The starting design is a 79-residue, three-helix minibinder against a GNAT family N-acetyltransferase from Streptomycetaceae. All structures and outcomes here are computed predictions, judged at the interface rather than measured.

Target sequence: MRYPVQEPLPFEDLPEVPTASPWCQRWREGRHTWAHVRDGGFDARRYTVDVIPDEPAKAFVLAHHYSGSYPAATHRLALYETSTGERRLSGVAVFGVPVSEAVLTKPLPQLRPYTESLVCLRFVLLDECPGNSESWFLARCFDALLAAGVRGVVSFADPVPRRTASGALVMPGHVGTIYAATNAVYAGRATARTVKLLPDGTVFHDRAAQKIRRQEQGCEYAAAQLTALGAPQIRPGSDPALWLREALAAVGARNLRHRGVHRWVFRLGRNRREREQIKLGLPAQRPYPKQPDPEAIAF

Starting design: MSKKEEKLMKLEKAAVHKSAAKSFEKLAEKNKNNEKLYKKYKELHKIREEKFDEAYEELKADGVSMEELMEYIESLKKP

The two are predicted to dock like this:
Amino acid sequence: MRYPVQEPLPFEDLPEVPTASPWCQRWREGRHTWAHVRDGGFDARRYTVDVIPDEPAKAFVLAHHYSGSYPAATHRLALYETSTGERRLSGVAVFGVPVSEAVLTKPLPQLRPYTESLVCLRFVLLDECPGNSESWFLARCFDALLAAGVRGVVSFADPVPRRTASGALVMPGHVGTIYAATNAVYAGRATARTVKLLPDGTVFHDRAAQKIRRQEQGCEYAAAQLTALGAPQIRPGSDPALWLREALAAVGARNLRHRGVHRWVFRLGRNRREREQIKLGLPAQRPYPKQPDPEAIAF
Amino acid sequence: MSKKEEKLMKLEKAAVHKSAAKSFEKLAEKNKNNEKLYKKYKELHKIREEKFDEAYEELKADGVSMEELMEYIESLKKP
């Protein structure tokens, strides 16, 4: 379709706009989007991308990313809108290191993990940013990463929609539509697994559970996720594994069968030849995913 | 590429390395009770500090002082 919405939305499959309407296709960094003739569109001249310190990046991600969480990032870039005399923070992208090096070495076996390859951990723009701003911002982030010696990025798109216990949509499902419009390679789905869905629509991750069972540093934050939803406080000296089982039951956690996130792989270089020199360790897969997963709650 | 654009690119390179170095130092401290992760993150911190020093030497050869570089990095903290 010549006028696709570039990101999947909860209610995607926007209709084609007739050519005679006041809504028109706009060119923005080589992509098509829709804008009313009076509304204007993305203008790269009104934006800059710069390195951002951890504290403001964290605040922005916690406020605006649907996950409500901020992982330990190592590289941080910001999108600033500059149409006034003062820069306005309009987006953040953070990159970092996975728990397992295999996340990087499996798709990009020739690259040294953490120094030459990273995971895109969070990528979030304000809702008012025009269409095409995502792909432009991501490209500028890759320019900065490449300058610092990064040659590969792995990103995951979570296609499984999630709702609160009352039915409110928290996360619509994401397939990586903006990645499909770039030089990214789709490398299939990661391993399916069952996860715990909490009544606020968030996932209680296996790593959070492990931190509690083993009393690792930071387990207090994982426990607070459950106590904020009504779980009893963990007491000193109690069995943390038993507490965790009781806490999950008390908050009404449900099993969600997650069929695996979509894996996208970026090779970074100054030109196509440099990018293509980087061997892929996983086969490129087609067709690219188009739709979020159906909702599924394991009981 | 203009001389100004080249200078900005070199400044950005140094800033990315310094930012990454600080991040790995924080990761090491966060994991100080896990010997394997602590040593790994300390090594990555050292690598990024060395890359920062290398980036500064390129800037210094172009007449950029450490003071000017640090002023640029401080300017990135503004929203």
């Amino acid at each position: 379709m010549r006028y696709p919405v570039q990101e999947p939305l909860p209610f995607e499959d926007l209709p084609e706009v007739p050519t005679a309407s006041p809504w028109c296709q706009r060119w923005r960094e080589g992509r098509h989007t829709w804008a009313h003739v009076r509304d204007g569109g993305f203008d790269a001249r009104r934006y800059t991308v710069d390195v951002i310190p951890d504290e403001p990046a964290k605040a922005f991600v916690l406020a605006h990313h649907y996950s409500g969480s901020y992982p330990a990032a190592t590289h941080r870039l910001a999108l600033y809108e500059t149409s006034t005399g003062e820069r306005r923070l309009s987006g953040v992208a953070v990159f970092g290191v996975p728990v397992s090096e295999a996340v990087l070495t499996k798709p990009l076996p020739q690259l040294r993990p953490y120094t030459e390859s990273l995971v895109c951990l969070r990528f979030v723009l304000l809702d008012e940013c025009p269409g095409n701003s995502e792909s432009w911002f991501l490209a500028r982030c890759f320019d900065a990463l490449l300058a610092a010696g990064v040659r590969g990025v792995v990103s995951f798109a979570d296609p499984v929609p999630r709702r609160t216990a009352s039915g409110a949509l928290v996360m619509p499902g994401h397939v990586g539509t903006i990645y499909a419009a770039t030089n990214a390679v789709y490398a299939g789905r990661a391993t399916a697994r069952t996860v715990k869905l909490l009544p606020d629509g968030t996932v209680f991750h296996d790593r959070a559970a492990q931190k509690i069972r083993r009393q690792e540093q930071g387990c207090e934050y994982a426990a607070a996720q459950l106590t904020a939803l009504g779980a009893p406080q963990i007491r000193p000296g109690s069995d943390p594994a038993l507490w965790l089982r009781e806490a999950l039951a008390a908050v009404g956690a449900r099993n969600l069968r997650h069929r695996g996130v979509h894996r996208w792989v970026f090779r970074l270089g100054r030109n196509r030849r440099e990018r293509e020199q980087i061997k892929l360790g996983l086969p490129a897969q087609r067709p690219y995913p188009k739709q979020p997963d159906p909702e599924a709650i394991a009981f | 590429m203009s001389k100004k654009e080249e200078k900005l690119m070199k400044l950005e390179k140094a800033a990315v390395h310094k930012s990454a170095a600080k991040s790995f130092e924080k990761l090491a401290e966060k994991n100080k009770n896990n010997e394997k992760l602590y040593k790994k993150y300390k090594e990555l911190h050292k690598i990024r500090e060395e890359k920062f020093d290398e980036a500064y030497e390129e800037l210094k050869a172009d007449g950029v002082s450490m003071e000017e570089l640090m002023e640029y990095i401080e300017s990135l903290k503004k929203p």

The binder's first helix lies across target Val51, Thr74, Arg76 and Ala148. Its second meets target Glu101, Tyr114 and Thr115, while the third helix and tail reach target Asp50, Pro53 and Arg87. Each candidate is built on and compared with the incumbent, the best design so far.

V16Y changes a first-helix valine resting against target Val51 and Ala148. Predicted affinity is severely compromised. No reliable binding pose emerges, probably because this site cannot hold a tyrosine ring.

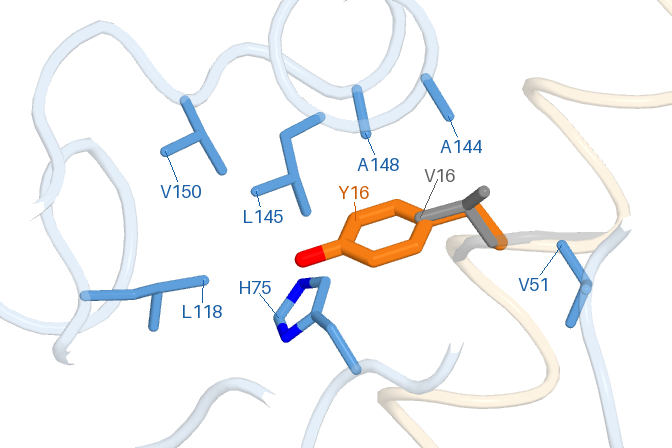
V16Y overlaid on the incumbent's pose, with the old side chain gray, the new one orange, and target residues including Val51, His75 and Ala148 blue. Throughout, dashed lines are the polar contacts of just the one model drawn; the text counts only contacts that most of the models share.

F24H replaces a first-helix phenylalanine that touches target Thr74 and Val97. The variant is modelled as a far weaker binder. Its placement is uncertain, and the smaller, more polar ring is likely a poor partner for this patch.

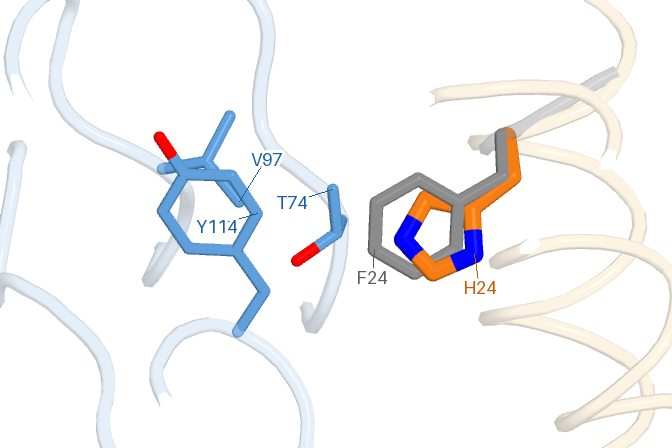
F24H overlaid on the incumbent's pose, beside target Thr74, Val97 and Tyr114.

E12F/S23L alters two first-helix residues: Glu12 touches target Ala144 near the like-charged Asp50, and Ser23 contacts target Thr74 and hydrogen-bonds to target Arg76. The pair is predicted to be highly detrimental to binding. No convincing complex forms. Losing the serine hydroxyl may outweigh any relief of repulsion, but the edits are not separated.

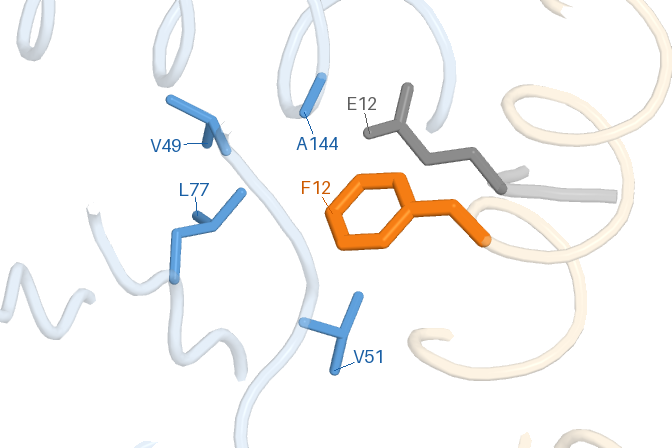
E12F with target Val49, Val51, Leu77 and Ala144.

A20Y/R48I replaces a first-helix alanine against target His75 and a second-helix arginine that hydrogen-bonds to the backbone of target Thr115 and Ala148. The binder is expected to bind much less tightly. The pose is unresolved; crowding by tyrosine or loss of the arginine's bonds could each be responsible.

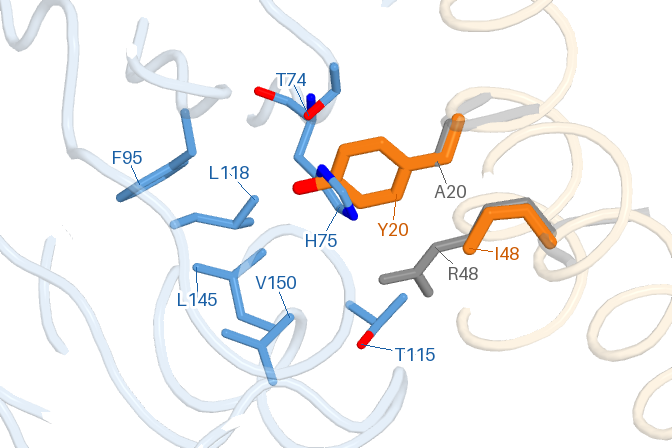
A20Y/R48I overlaid on the incumbent's pose, near target Thr74, His75 and Thr115.

V16I adds one carbon to the valine between target Val51 and Ala148. Predicted affinity is greatly improved, and this candidate becomes the incumbent. Ile16 keeps both contacts and adds target Ala144. Binder Ser23 gains a bond to the backbone of target Ala73, though binder Glu12, Ala20 and Ile47 lose some packing. Isoleucine plausibly fills a hydrophobic hollow that valine underfills and tyrosine overfills.

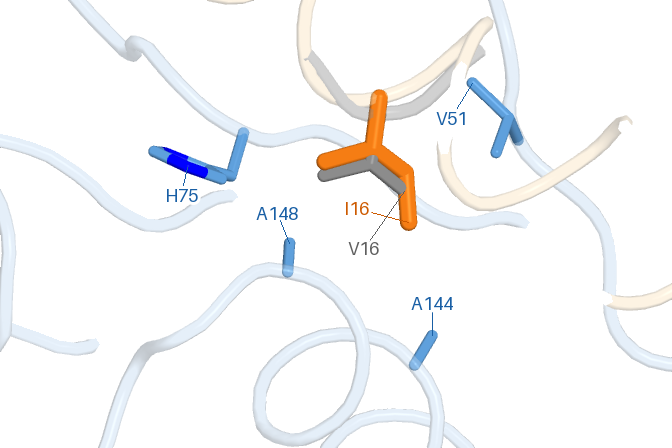
V16I among target Val51, His75, Ala144 and Ala148.

S23H replaces the serine beside target Thr74, now hydrogen-bonded to target Ala73 and Arg76. The variant is computed to be a much poorer binder. It has no dependable pose, suggesting that a ring cannot fit where the small hydroxyl bonds.

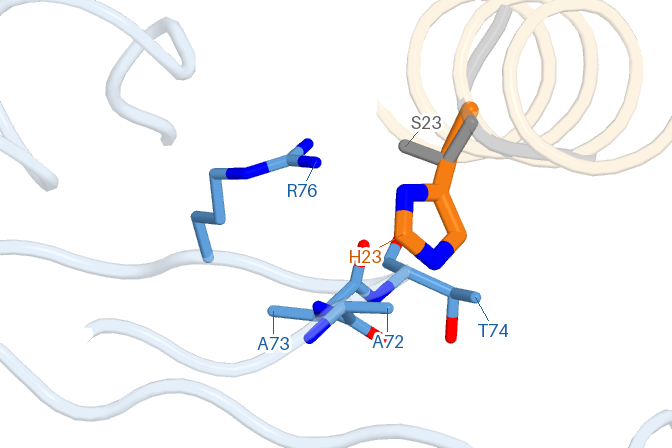
S23H overlaid on the incumbent's pose, with target Ala72, Ala73, Thr74 and Arg76.

K30F/L44K changes a first-helix lysine that grazes target Gln217 and a second-helix leucine lying against target Tyr114. Together they are predicted to harm binding severely. The binder cannot be placed with confidence. Putting a charge into the leucine's hydrophobic contact seems the likelier cause, though neither edit is tested alone.

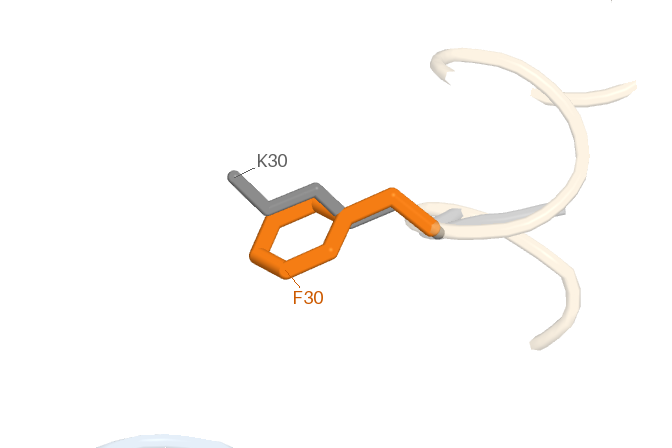
K30F overlaid on the incumbent's pose, with no target residue close enough to draw.

F24S removes the ring that meets target Thr74 and Val97. Binding is expected to be far looser. Ser24 only brushes target Thr74, and new packing by binder Ala20, Tyr41 and Ile47 does not compensate. Together with F24H, this points to a need for hydrophobic bulk.

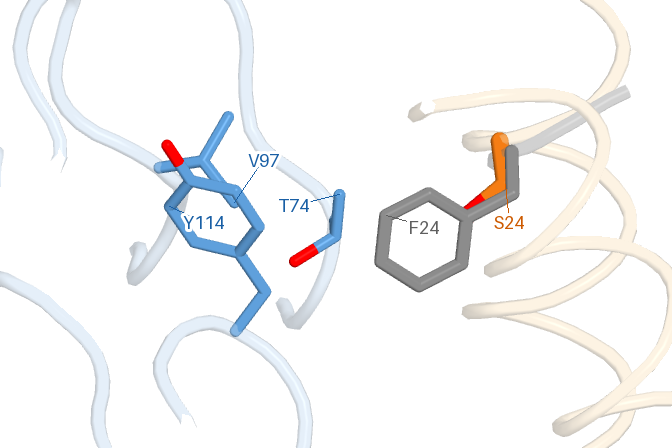
F24S facing target Thr74, Val97 and Tyr114.

S23T/P79F adds a methyl to the serine bonded to target Ala73 and Arg76, and replaces the terminal proline, whose backbone bonds to target Arg87. Predicted affinity falls sharply, with no trustworthy pose. Threonine retains a hydroxyl, so even slight extra bulk may crowd position 23, but the phenylalanine could equally be at fault.

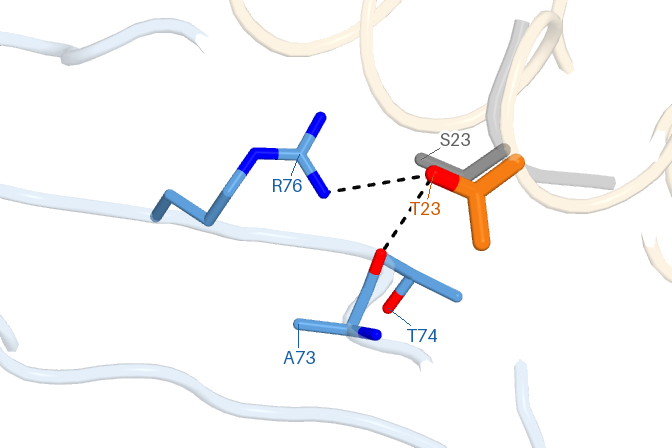
S23T beside target Ala73, Thr74 and Arg76.

P79Q changes only that proline, with its backbone bond to target Arg87. The variant is modelled as a much weaker binder. Gln79 touches target Tyr80 and hydrogen-bonds to target Arg87, but the pose shifts and binder Lys40 loses packing against target Glu101. The local contacts do not explain so large a loss.

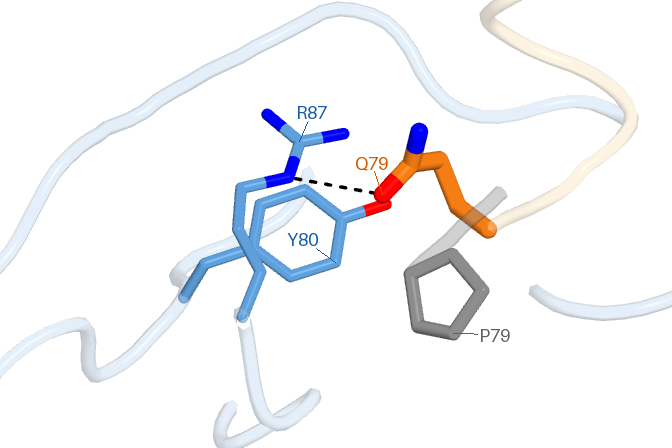
P79Q with target Tyr80 and Arg87.

L44V/P79E shortens the leucine on target Tyr114 and puts an acid in place of the proline by target Arg87. The pair is predicted to be roughly neutral for binding, so the incumbent stays. Val44 touches target Tyr114 and Thr115, while Glu79 lies against target Tyr80 and forms a salt bridge with target Arg87. Both edits may be tolerated, or their effects may cancel.

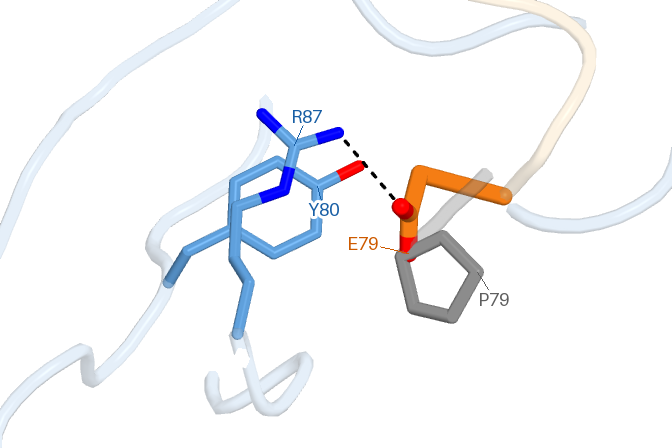
P79E with target Tyr80 and Arg87.

Y41I/R48T replaces two second-helix residues, a tyrosine against target Tyr114 and the arginine bonded to the backbone of target Thr115 and Ala148. The binder is expected to hold much less tightly. No clear pose results. The shorter side chains probably cannot reach their partners, although their shares of the loss are unknown.

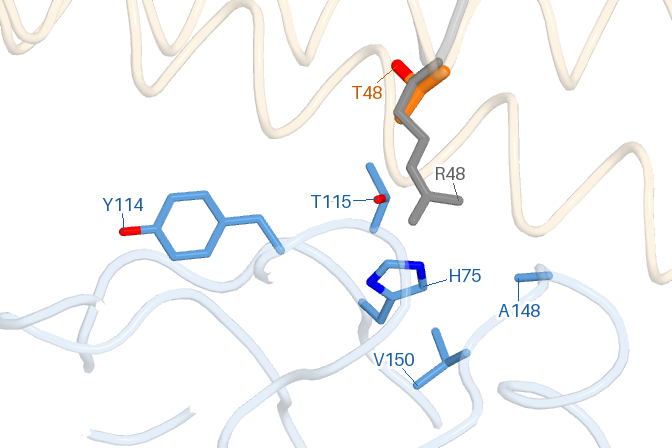
R48T near target His75, Tyr114, Thr115 and Ala148.

L27F enlarges a first-helix leucine that rests on target Ala72. Predicted affinity is compromised. Phe27 keeps that contact and adds target Thr74, so the contacts alone do not account for the decline.

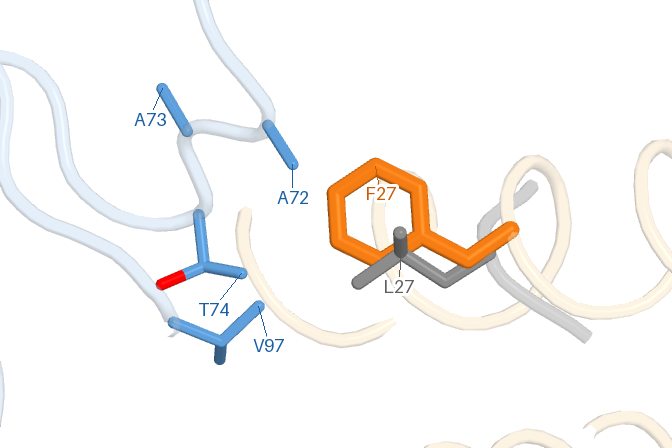
L27F beside target Ala72, Ala73, Thr74 and Val97.

K13F/A20Q changes two first-helix residues in light contact, the lysine with target Ala147 and the alanine with target Thr74 and His75. The variant is computed to be a far poorer binder, with no settled placement. As with A20Y/R48I, position 20 may lack room for a larger side chain, but both tests include a second edit.

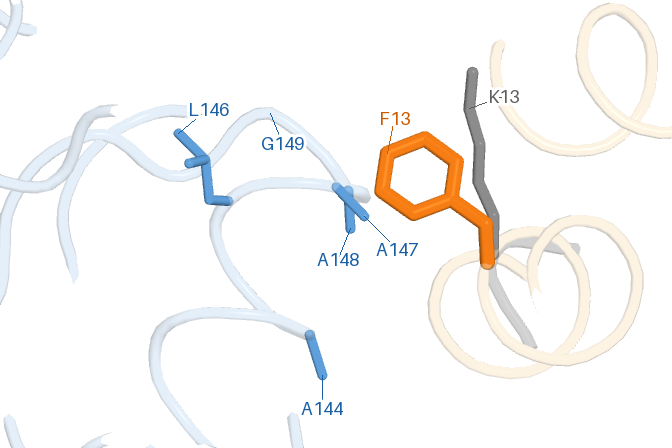
K13F overlaid on the incumbent's pose, near target Ala144, Ala147 and Ala148.

L8K/P79V replaces a first-helix leucine with no consistent target contact and the proline bonded to target Arg87. The pair is predicted to benefit binding and is carried forward. Val79 nestles against target Ile52, Pro56 and Leu89, while Lys8 just reaches target Val49 and Asp50. Binder Arg48 gains a bond to target His75, and binder Ser23 loses its bond to target Ala73. Hydrophobic anchoring of the tail may help, as may a positive charge near the aspartate; neither is isolated.

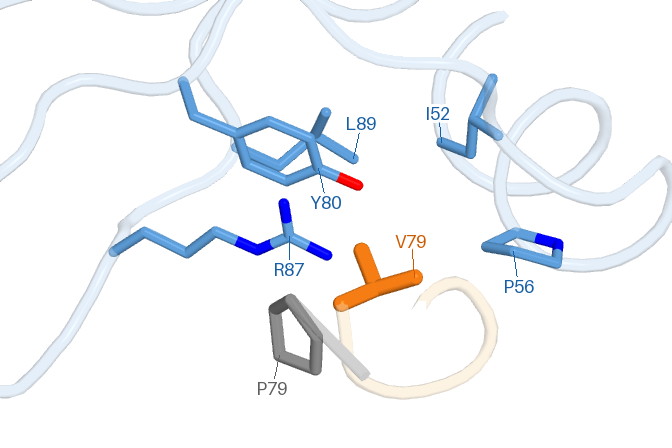
P79V among target Ile52, Pro56, Tyr80, Arg87 and Leu89.

L27S shrinks the leucine that now skims target Ala72, Thr74 and Val97. The binder is expected to bind less tightly. Ser27 makes no lasting target contact, and bonds elsewhere rearrange, including those of binder Arg48. Since phenylalanine also fares worse, a medium-sized aliphatic side chain seems to suit this spot.

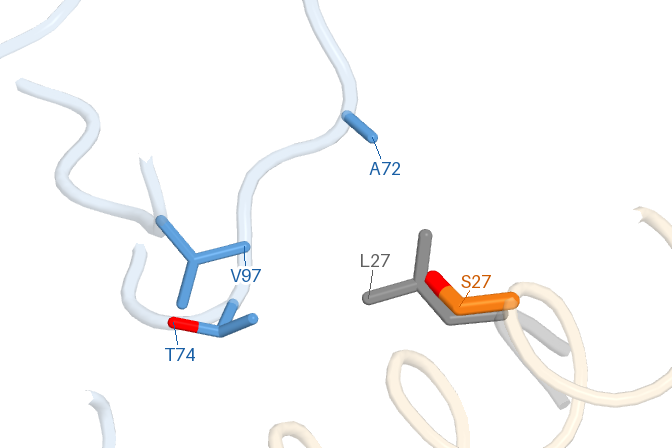
L27S facing target Ala72, Thr74 and Val97.

The best design overall is L8K/V16I/P79V, which has a confidently modelled interface and is predicted to bind far better than the start.

Final design: MSKKEEKKMKLEKAAIHKSAAKSFEKLAEKNKNNEKLYKKYKELHKIREEKFDEAYEELKADGVSMEELMEYIESLKKV

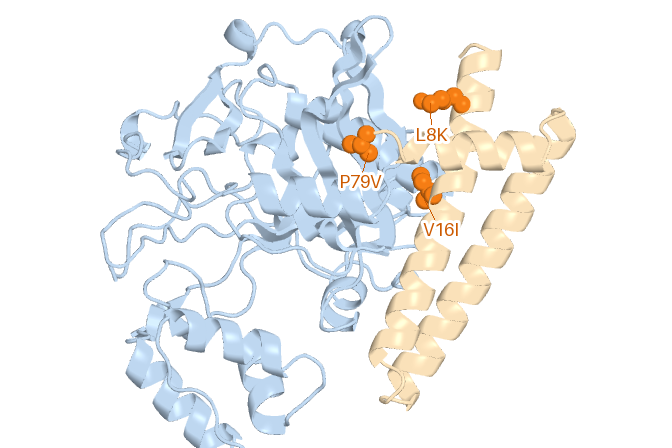
The final complex, with the target pale blue, the binder pale orange and the L8K/V16I/P79V side chains as orange spheres.

The predictions favor a first helix with closely fitted hydrophobic side chains: isoleucine at 16 against target Val51, Ala144 and Ala148, phenylalanine at 24 against target Thr74, Val97 and Tyr114, and leucine at 27. Between them they favor small residues, namely serine at 23 to bond with target Arg76 and, less certainly, alanine at 20.

On the evidence of paired edits, they also favor arginine at 48 to reach the target backbone around Thr115, an aliphatic residue at 44 against target Tyr114, and valine at 79 on target Ile52, Pro56 and Leu89, accompanied by lysine at 8. They argue against tyrosine at 16, added bulk at 23, polar residues at 24 and glutamine at 79, and against assuming that an extra contact means a better design.